Mutating a minibinder against a Micrococcales head-to-tail stopper

The binder covered a mixed surface on the head-to-tail stopper protein from Micrococcales. This surface took in a short helical stretch near the N-terminus, a face of strands bearing aromatic and charged side chains, and a loop near the C-terminus.

Target sequence: MSDELADFYVHTVTVETHQGTNGYGADVLEAPHILTPPDTGCFVERKRRLVRDKAGEQVVSETTVYTYRDAEPLFTVDSVVTIDGVASRVLTVAVSDSGGLELPDHIAVYLT

The starting design was a helical minibinder of 79 residues: SKKRKLKKFQKLQEAIENGEDLDDIEDDPDVDLFIEIFKRFKREAAAEGGDPNSPGSRLFRKLYRLLRRIIERLQAALA

The two are predicted to dock like this:
Amino acid sequence: MSDELADFYVHTVTVETHQGTNGYGADVLEAPHILTPPDTGCFVERKRRLVRDKAGEQVVSETTVYTYRDAEPLFTVDSVVTIDGVASRVLTVAVSDSGGLELPDHIAVYLT
Amino acid sequence: SKKRKLKKFQKLQEAIENGEDLDDIEDDPDVDLFIEIFKRFKREAAAEGGDPNSPGSRLFRKLYRLLRRIIERLQAALA
């Protein structure tokens, strides 16, 4: 069964996956990956949400990107996601994976 | 749990059928995505003048059919 949510992923984002920092404290980012309809789209929600970061601190997310489950490796913490020319950073990712049985698999990427 | 998720999806289905405000649905990552997509395509369908064949109306109905299938799957899994 193909991704049942694919038709609803009508938005485009670009992600530069965060690989770490170099010895000078600068971010090391992969080349941009484009997620775009029809095959690799996403759904962008502009809504303030209270989420927990990696350290367990409550932070406010301003934007959520919903996309297909297999995209999870692209969205490491501090990855840079650009939407309509505006860059934000990944705070955390929630995975909705039902083992492929009951619910369509997806991720929710919470951005600054 | 599957039973809790079933109740949330059933509540969403009922809200859609009755034209209720979707903002009253309890947060859940699986359900939040559906709620936001329904809200988006409802707004688009209204902007298109309520034409049942408009793109927003067609996507709204397609998502509703998927919602029904999800509920059926959860019911079967709990039987």

Every structure and outcome described here was computed, and no affinity was measured in an experiment.

In the starting model, the binder's second helix lay across target F43, E45 and Y66 and reached toward L5 and F8. Its third helix ran past target F8, D7 and E4 to the loop holding E102, L103 and P104, which the first helix also touched. Each round tested a mutation on the current lead, beginning with this design.

Round 1. A77L, near the end of the binder's third helix, left predicted binding about the same. Alanine had rested against target E102, whereas the larger leucine met target L101. That nonpolar pairing came with other shifts, including the loss of the salt bridge from binder K2 to target E102 and of the contact between binder F9 and target L103. Gains and losses may have cancelled, and the starting design remained the current lead.

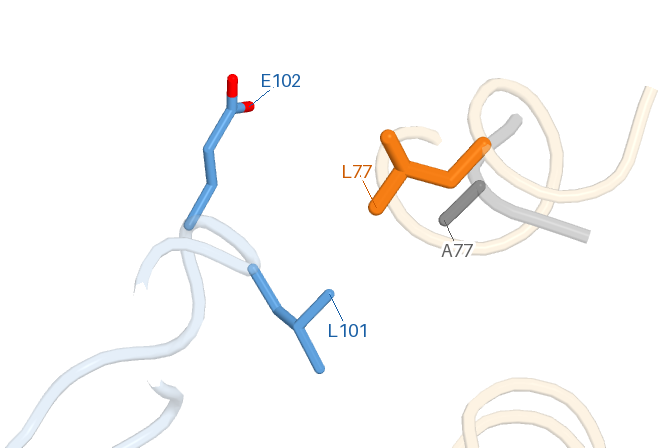
A77L beside target L101 and E102, with the old side chain in gray, the new one in orange and target residues in blue. These views use one predicted model apiece and draw its polar contacts as dashes; only those that persist from model to model count as bonds in the text.

Round 2. With D27E, in the loop before the binder's second helix, the modelled interface improved. Aspartate had only grazed target R49, but glutamate formed salt bridges with target K47 and R49. The mutation kept the negative charge and added a methylene group, which probably gave the carboxylate the reach it needed to engage this basic patch. The D27E design became the current lead.

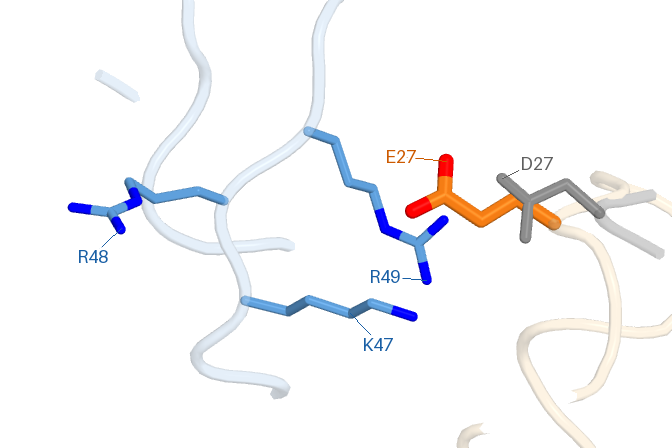
D27E with target K47, R48 and R49.

Round 3. A77M, at the end of the third helix, underperformed in silico. Methionine kept alanine's contact with target E102 and added L101. Meanwhile, binder K5 and F9 came away from target L103, and binder K2 lost its salt bridge to E102. A long side chain here may have disturbed the fit of the first helix against the target loop, although leucine had caused similar shifts without a penalty, so the contacts did not fully explain the result. Alanine was retained.

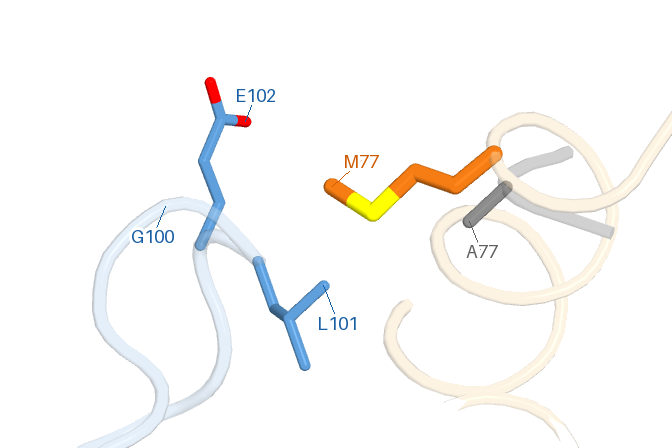
A77M with target G100, L101 and E102.

Round 4. R40Y, in the second helix, was predicted to improve binding. Arginine had hydrogen-bonded to target H11 and leaned against F43. Tyrosine lay against target V10, H11 and F43, and the neighboring binder F41 also gained contact with V10. A broad aromatic ring plausibly suited this patch of rings and nonpolar atoms better than a flexible, charged chain. The gain came even though the salt bridge from binder R69 to target E4 dropped out of this model. The current lead now carried D27E/R40Y.

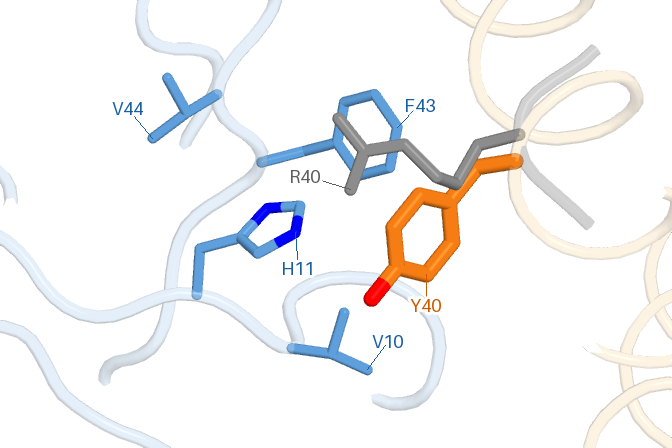
R40Y with target V10, H11, F43 and V44.

Round 5. Predicted binding was stronger with E36A, one turn earlier in the same helix. Glutamate had pressed against target E45, placing like charges close together. Alanine still touched E45 and also met target F43, while binder L33 picked up contact with target L5. Removing the repulsion was the likely benefit, and the small methyl group may also have let the helix settle more snugly. The mutation was carried forward, making D27E/E36A/R40Y the current lead.

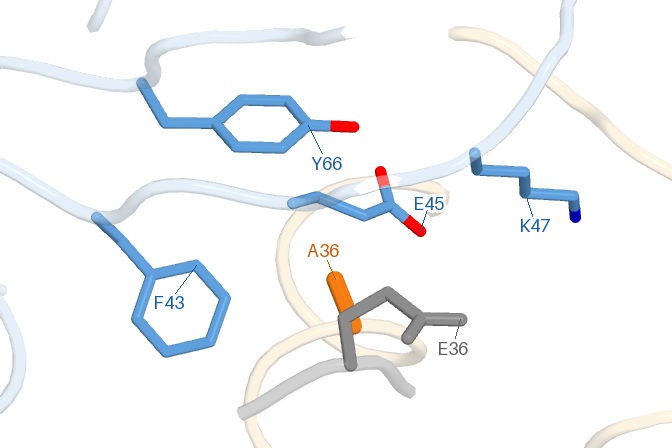
E36A with target F43, E45, K47 and Y66.

Round 6. K2A, at the start of the first helix, was predicted to be tolerated, with no real gain or loss. Lysine's salt bridge to target E102 disappeared, and alanine touched target L101 instead. Salt bridges at the edge of an interface compete with water and often contribute little, which may have been the case here. The current lead kept its lysine.

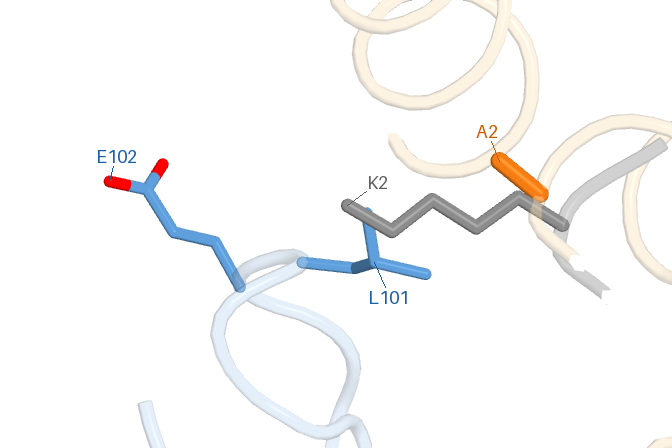
K2A near target L101 and E102.

Round 7. The modelled interface deteriorated with R73H, in the third helix. Arginine had formed a salt bridge with target E4 while lying against E102 and hydrogen-bonding to its backbone, thereby linking separate parts of the target. Histidine instead contacted target L101 and bonded to that residue's backbone. Being shorter and mostly uncharged, it apparently could not replace the link to E4, and the mutation was dropped.

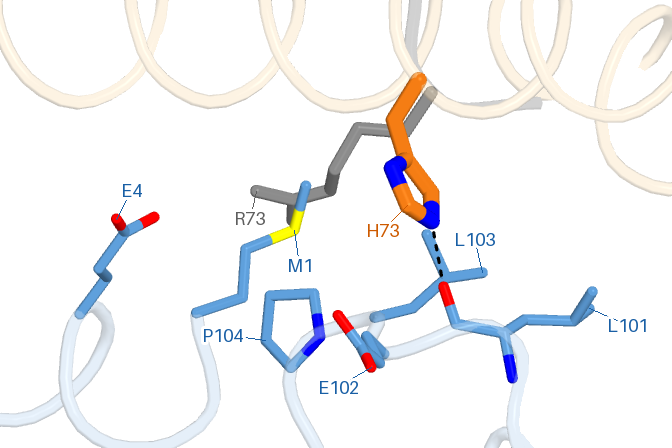
R73H with target E4 and the loop from L101 to P104.

Round 8. R73V, at the same position, was predicted to impair binding. Valine made nonpolar contacts with target L101 and L103, but offered neither arginine's salt bridge to E4 nor its hydrogen bond to the E102 backbone. Taken with the histidine result, this suggested that the site valued a long, positively charged hydrogen-bond donor above extra contact with the loop's leucines. R73 stayed in the current lead.

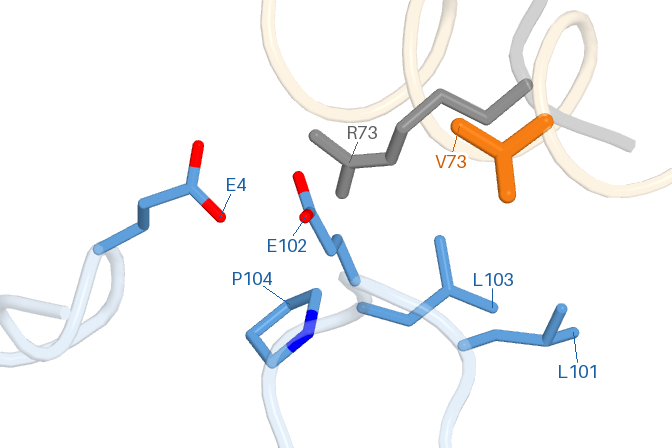
R73V with target E4, L101, E102 and L103.

Round 9. L59Y, early in the third helix, performed on a par with the current lead in silico. Leucine had touched target F8, and tyrosine kept that contact while extending to target D7. Farther along the helix, binder R73 lost its hydrogen bond to the backbone of target E102. The position seemed to have room for a ring as well as an aliphatic chain, but the extra bulk brought no net benefit and was not adopted.

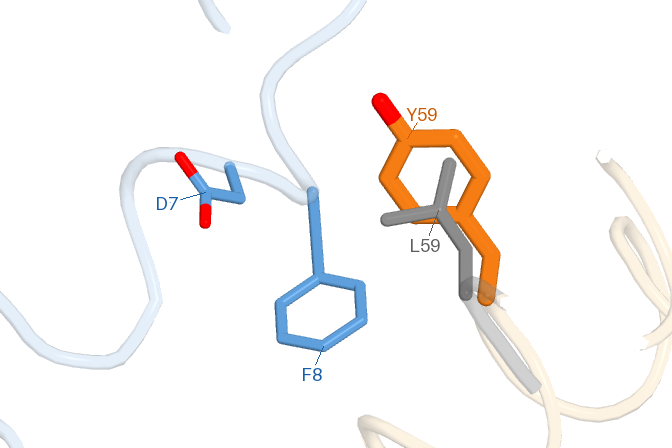
L59Y beside target D7 and F8.

Round 10. L63K, a turn farther along the third helix, was predicted to be severely damaging. Lysine touched target F8 just as leucine had, and no contact was lost elsewhere, so the pattern of contacts alone did not account for the drop. A likely cause was the placement of a charged amine in a nonpolar environment, where it would give up water without gaining an acidic partner. Leucine was kept.

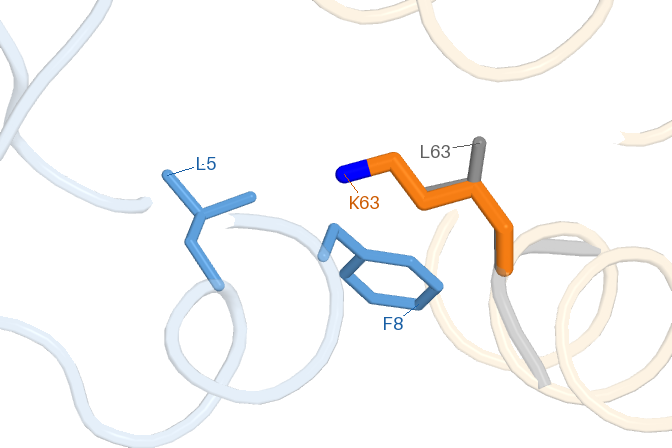
L63K with target L5 and F8.

Round 11. K2R, in the first helix, made no appreciable difference to predicted binding. Arginine reproduced lysine's contact and salt bridge with target E102, as might be expected when one long basic side chain replaces another. Since alanine had also been tolerated, this position appeared to have little influence. The current lead was unchanged.

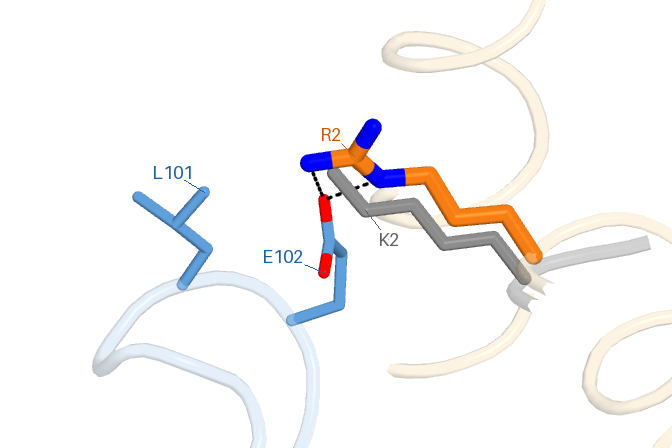
K2R near target L101 and E102.

Round 12. The modelled interface held steady with I37V, in the middle of the second helix. Valine, a methylene group smaller than isoleucine, still reached target F8 and F43, and binder F41 gained contact with F8. Either branched, nonpolar side chain seemed able to serve these aromatic rings. With nothing gained overall, isoleucine remained.

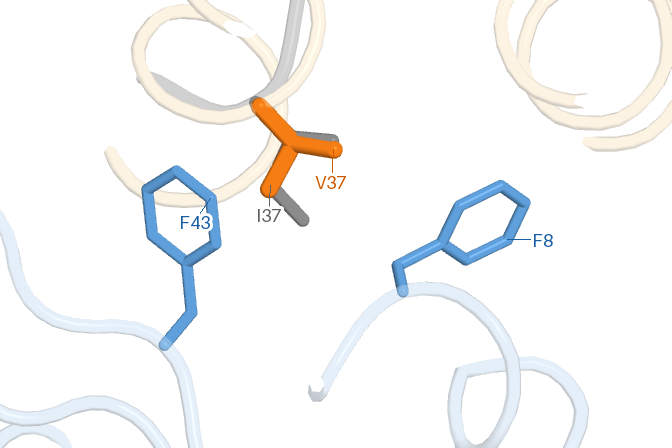
I37V with target F8 and F43.

Round 13. F41R, later in the second helix, neither outperformed nor underperformed the current lead in silico. Phenylalanine had rested on target V10, which arginine hardly reached, and binder Y40 also lost touch with V10. Elsewhere, binder L33 gained contacts with target Y9 and F43, and binder D32 with target Y66. These may have compensated, or the contact with V10 may simply have been worth little. The mutation was not carried forward.

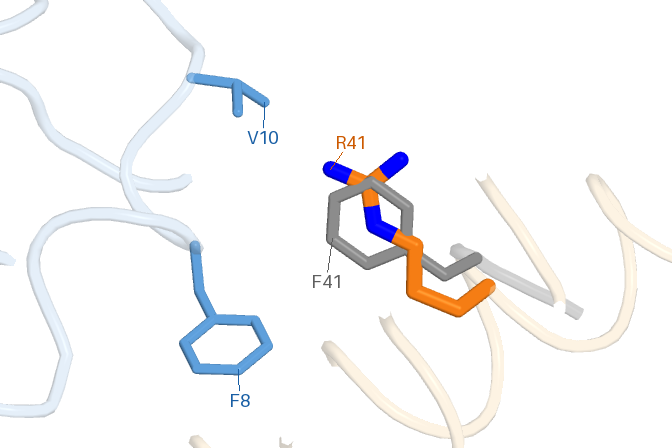
F41R near target F8 and V10.

Round 14. Predicted binding was much weaker with A36N, in the second helix. Asparagine formed a hydrogen bond to target E45 but gave up alanine's contact with F43, and binder L33 came away from target L5. Asparagine carries no charge, so repulsion could not be the whole story at this position. Its results with glutamate and asparagine suggested a tight site that disfavored larger polar groups, even one that found a bonding partner. Asparagine's poor helix propensity may have added to the cost, and alanine stayed.

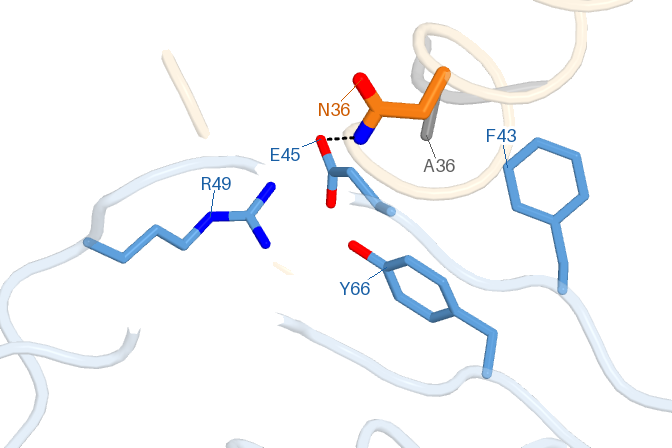
A36N with target F43, E45, R49 and Y66.

Round 15. D32I, near the start of the second helix, was predicted to be neutral. Isoleucine remained against target R49 but could not keep aspartate's salt bridge to it. Binder E27 also came close to the like-charged target E45, and binder A36 lost contact with target F43. Nonpolar contact with the arginine's long stem may have offset these changes, or the bridge may have mattered little with E27 nearby. The current lead retained D32.

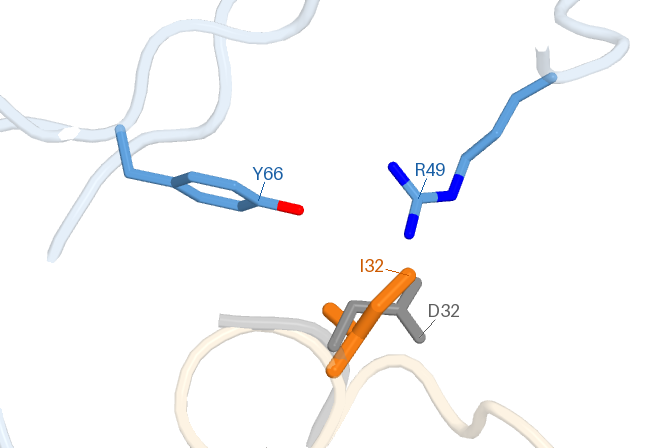
D32I with target R49 and Y66.

Round 16. L33T, at the next position in that helix, left the modelled interface about as good as before. Leucine had contacted target L5, Y66 and H106. Threonine lost L5, kept the others and added a hydrogen bond to H106. Binder F34 took up contact with target L5, while binder E27 lost its salt bridge to target K47. The new hydrogen bond and the help from a neighbor plausibly balanced the losses, and leucine was left in place.

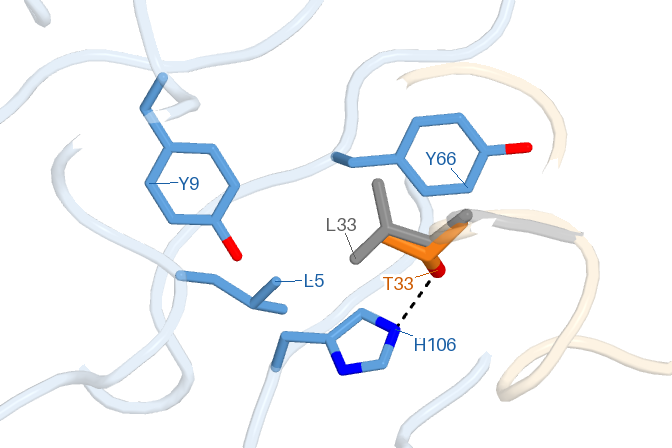
L33T with target L5, Y9, Y66 and H106.

Round 17. L63R, in the third helix, underperformed by a wide margin in silico. Arginine preserved leucine's contact with target F8, and binder R73 even gained a hydrogen bond to the backbone of target L101. As with lysine, lost contacts offered no explanation. The matching outcomes supported the inference that a positive charge was costly in this nonpolar spot, and the mutation was rejected.

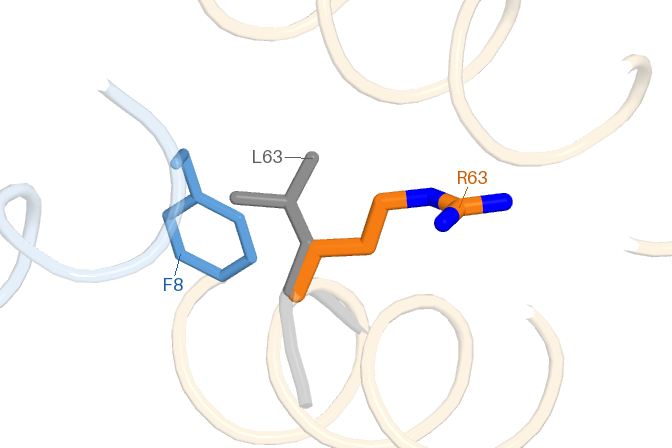
L63R beside target F8.

The best design overall was therefore D27E/E36A/R40Y. It far outperformed the starting design in silico, and its interface was predicted with confidence. In its model, binder Y40 also hydrogen-bonded to target H11, and the salt bridge from binder R69 to target E4 was present.

Final sequence: SKKRKLKKFQKLQEAIENGEDLDDIEEDPDVDLFIAIFKYFKREAAAEGGDPNSPGSRLFRKLYRLLRRIIERLQAALA

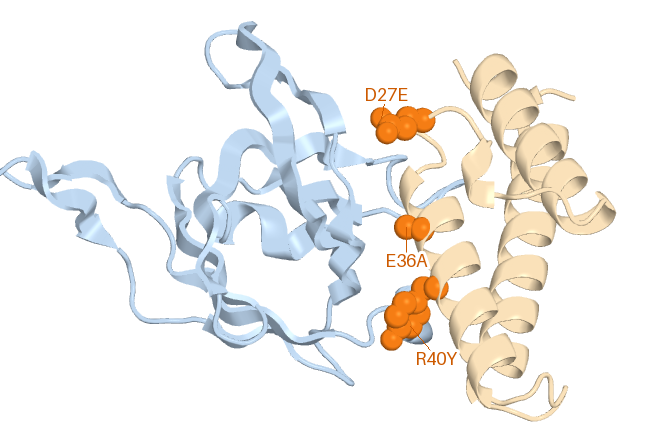
The final complex, with the target in pale blue, the binder in pale orange and the side chains that differ from the start as orange spheres.

Taken together, the predictions favored a binder that met the target's aromatic surface with nonpolar side chains and had long charged ones where opposite charges lay within reach. Around target F8 and F43, that meant leucine at binder position 63, isoleucine or valine at 37, and a small alanine at 36 beside target E45. Tyrosine at binder position 40 suited target V10, H11 and F43. The preferred charged residues were glutamate at binder position 27, reaching target K47 and R49, and arginine at 73, linking target E4 to the E102 backbone.

Binder positions 2, 32, 33, 41 and 59 accepted the substitutions tried without a predicted gain. The predictions argued most strongly against lysine or arginine at binder position 63 and asparagine at 36. They also disfavored an acid at 36 facing target E45, histidine or valine in place of R73, and methionine at 77.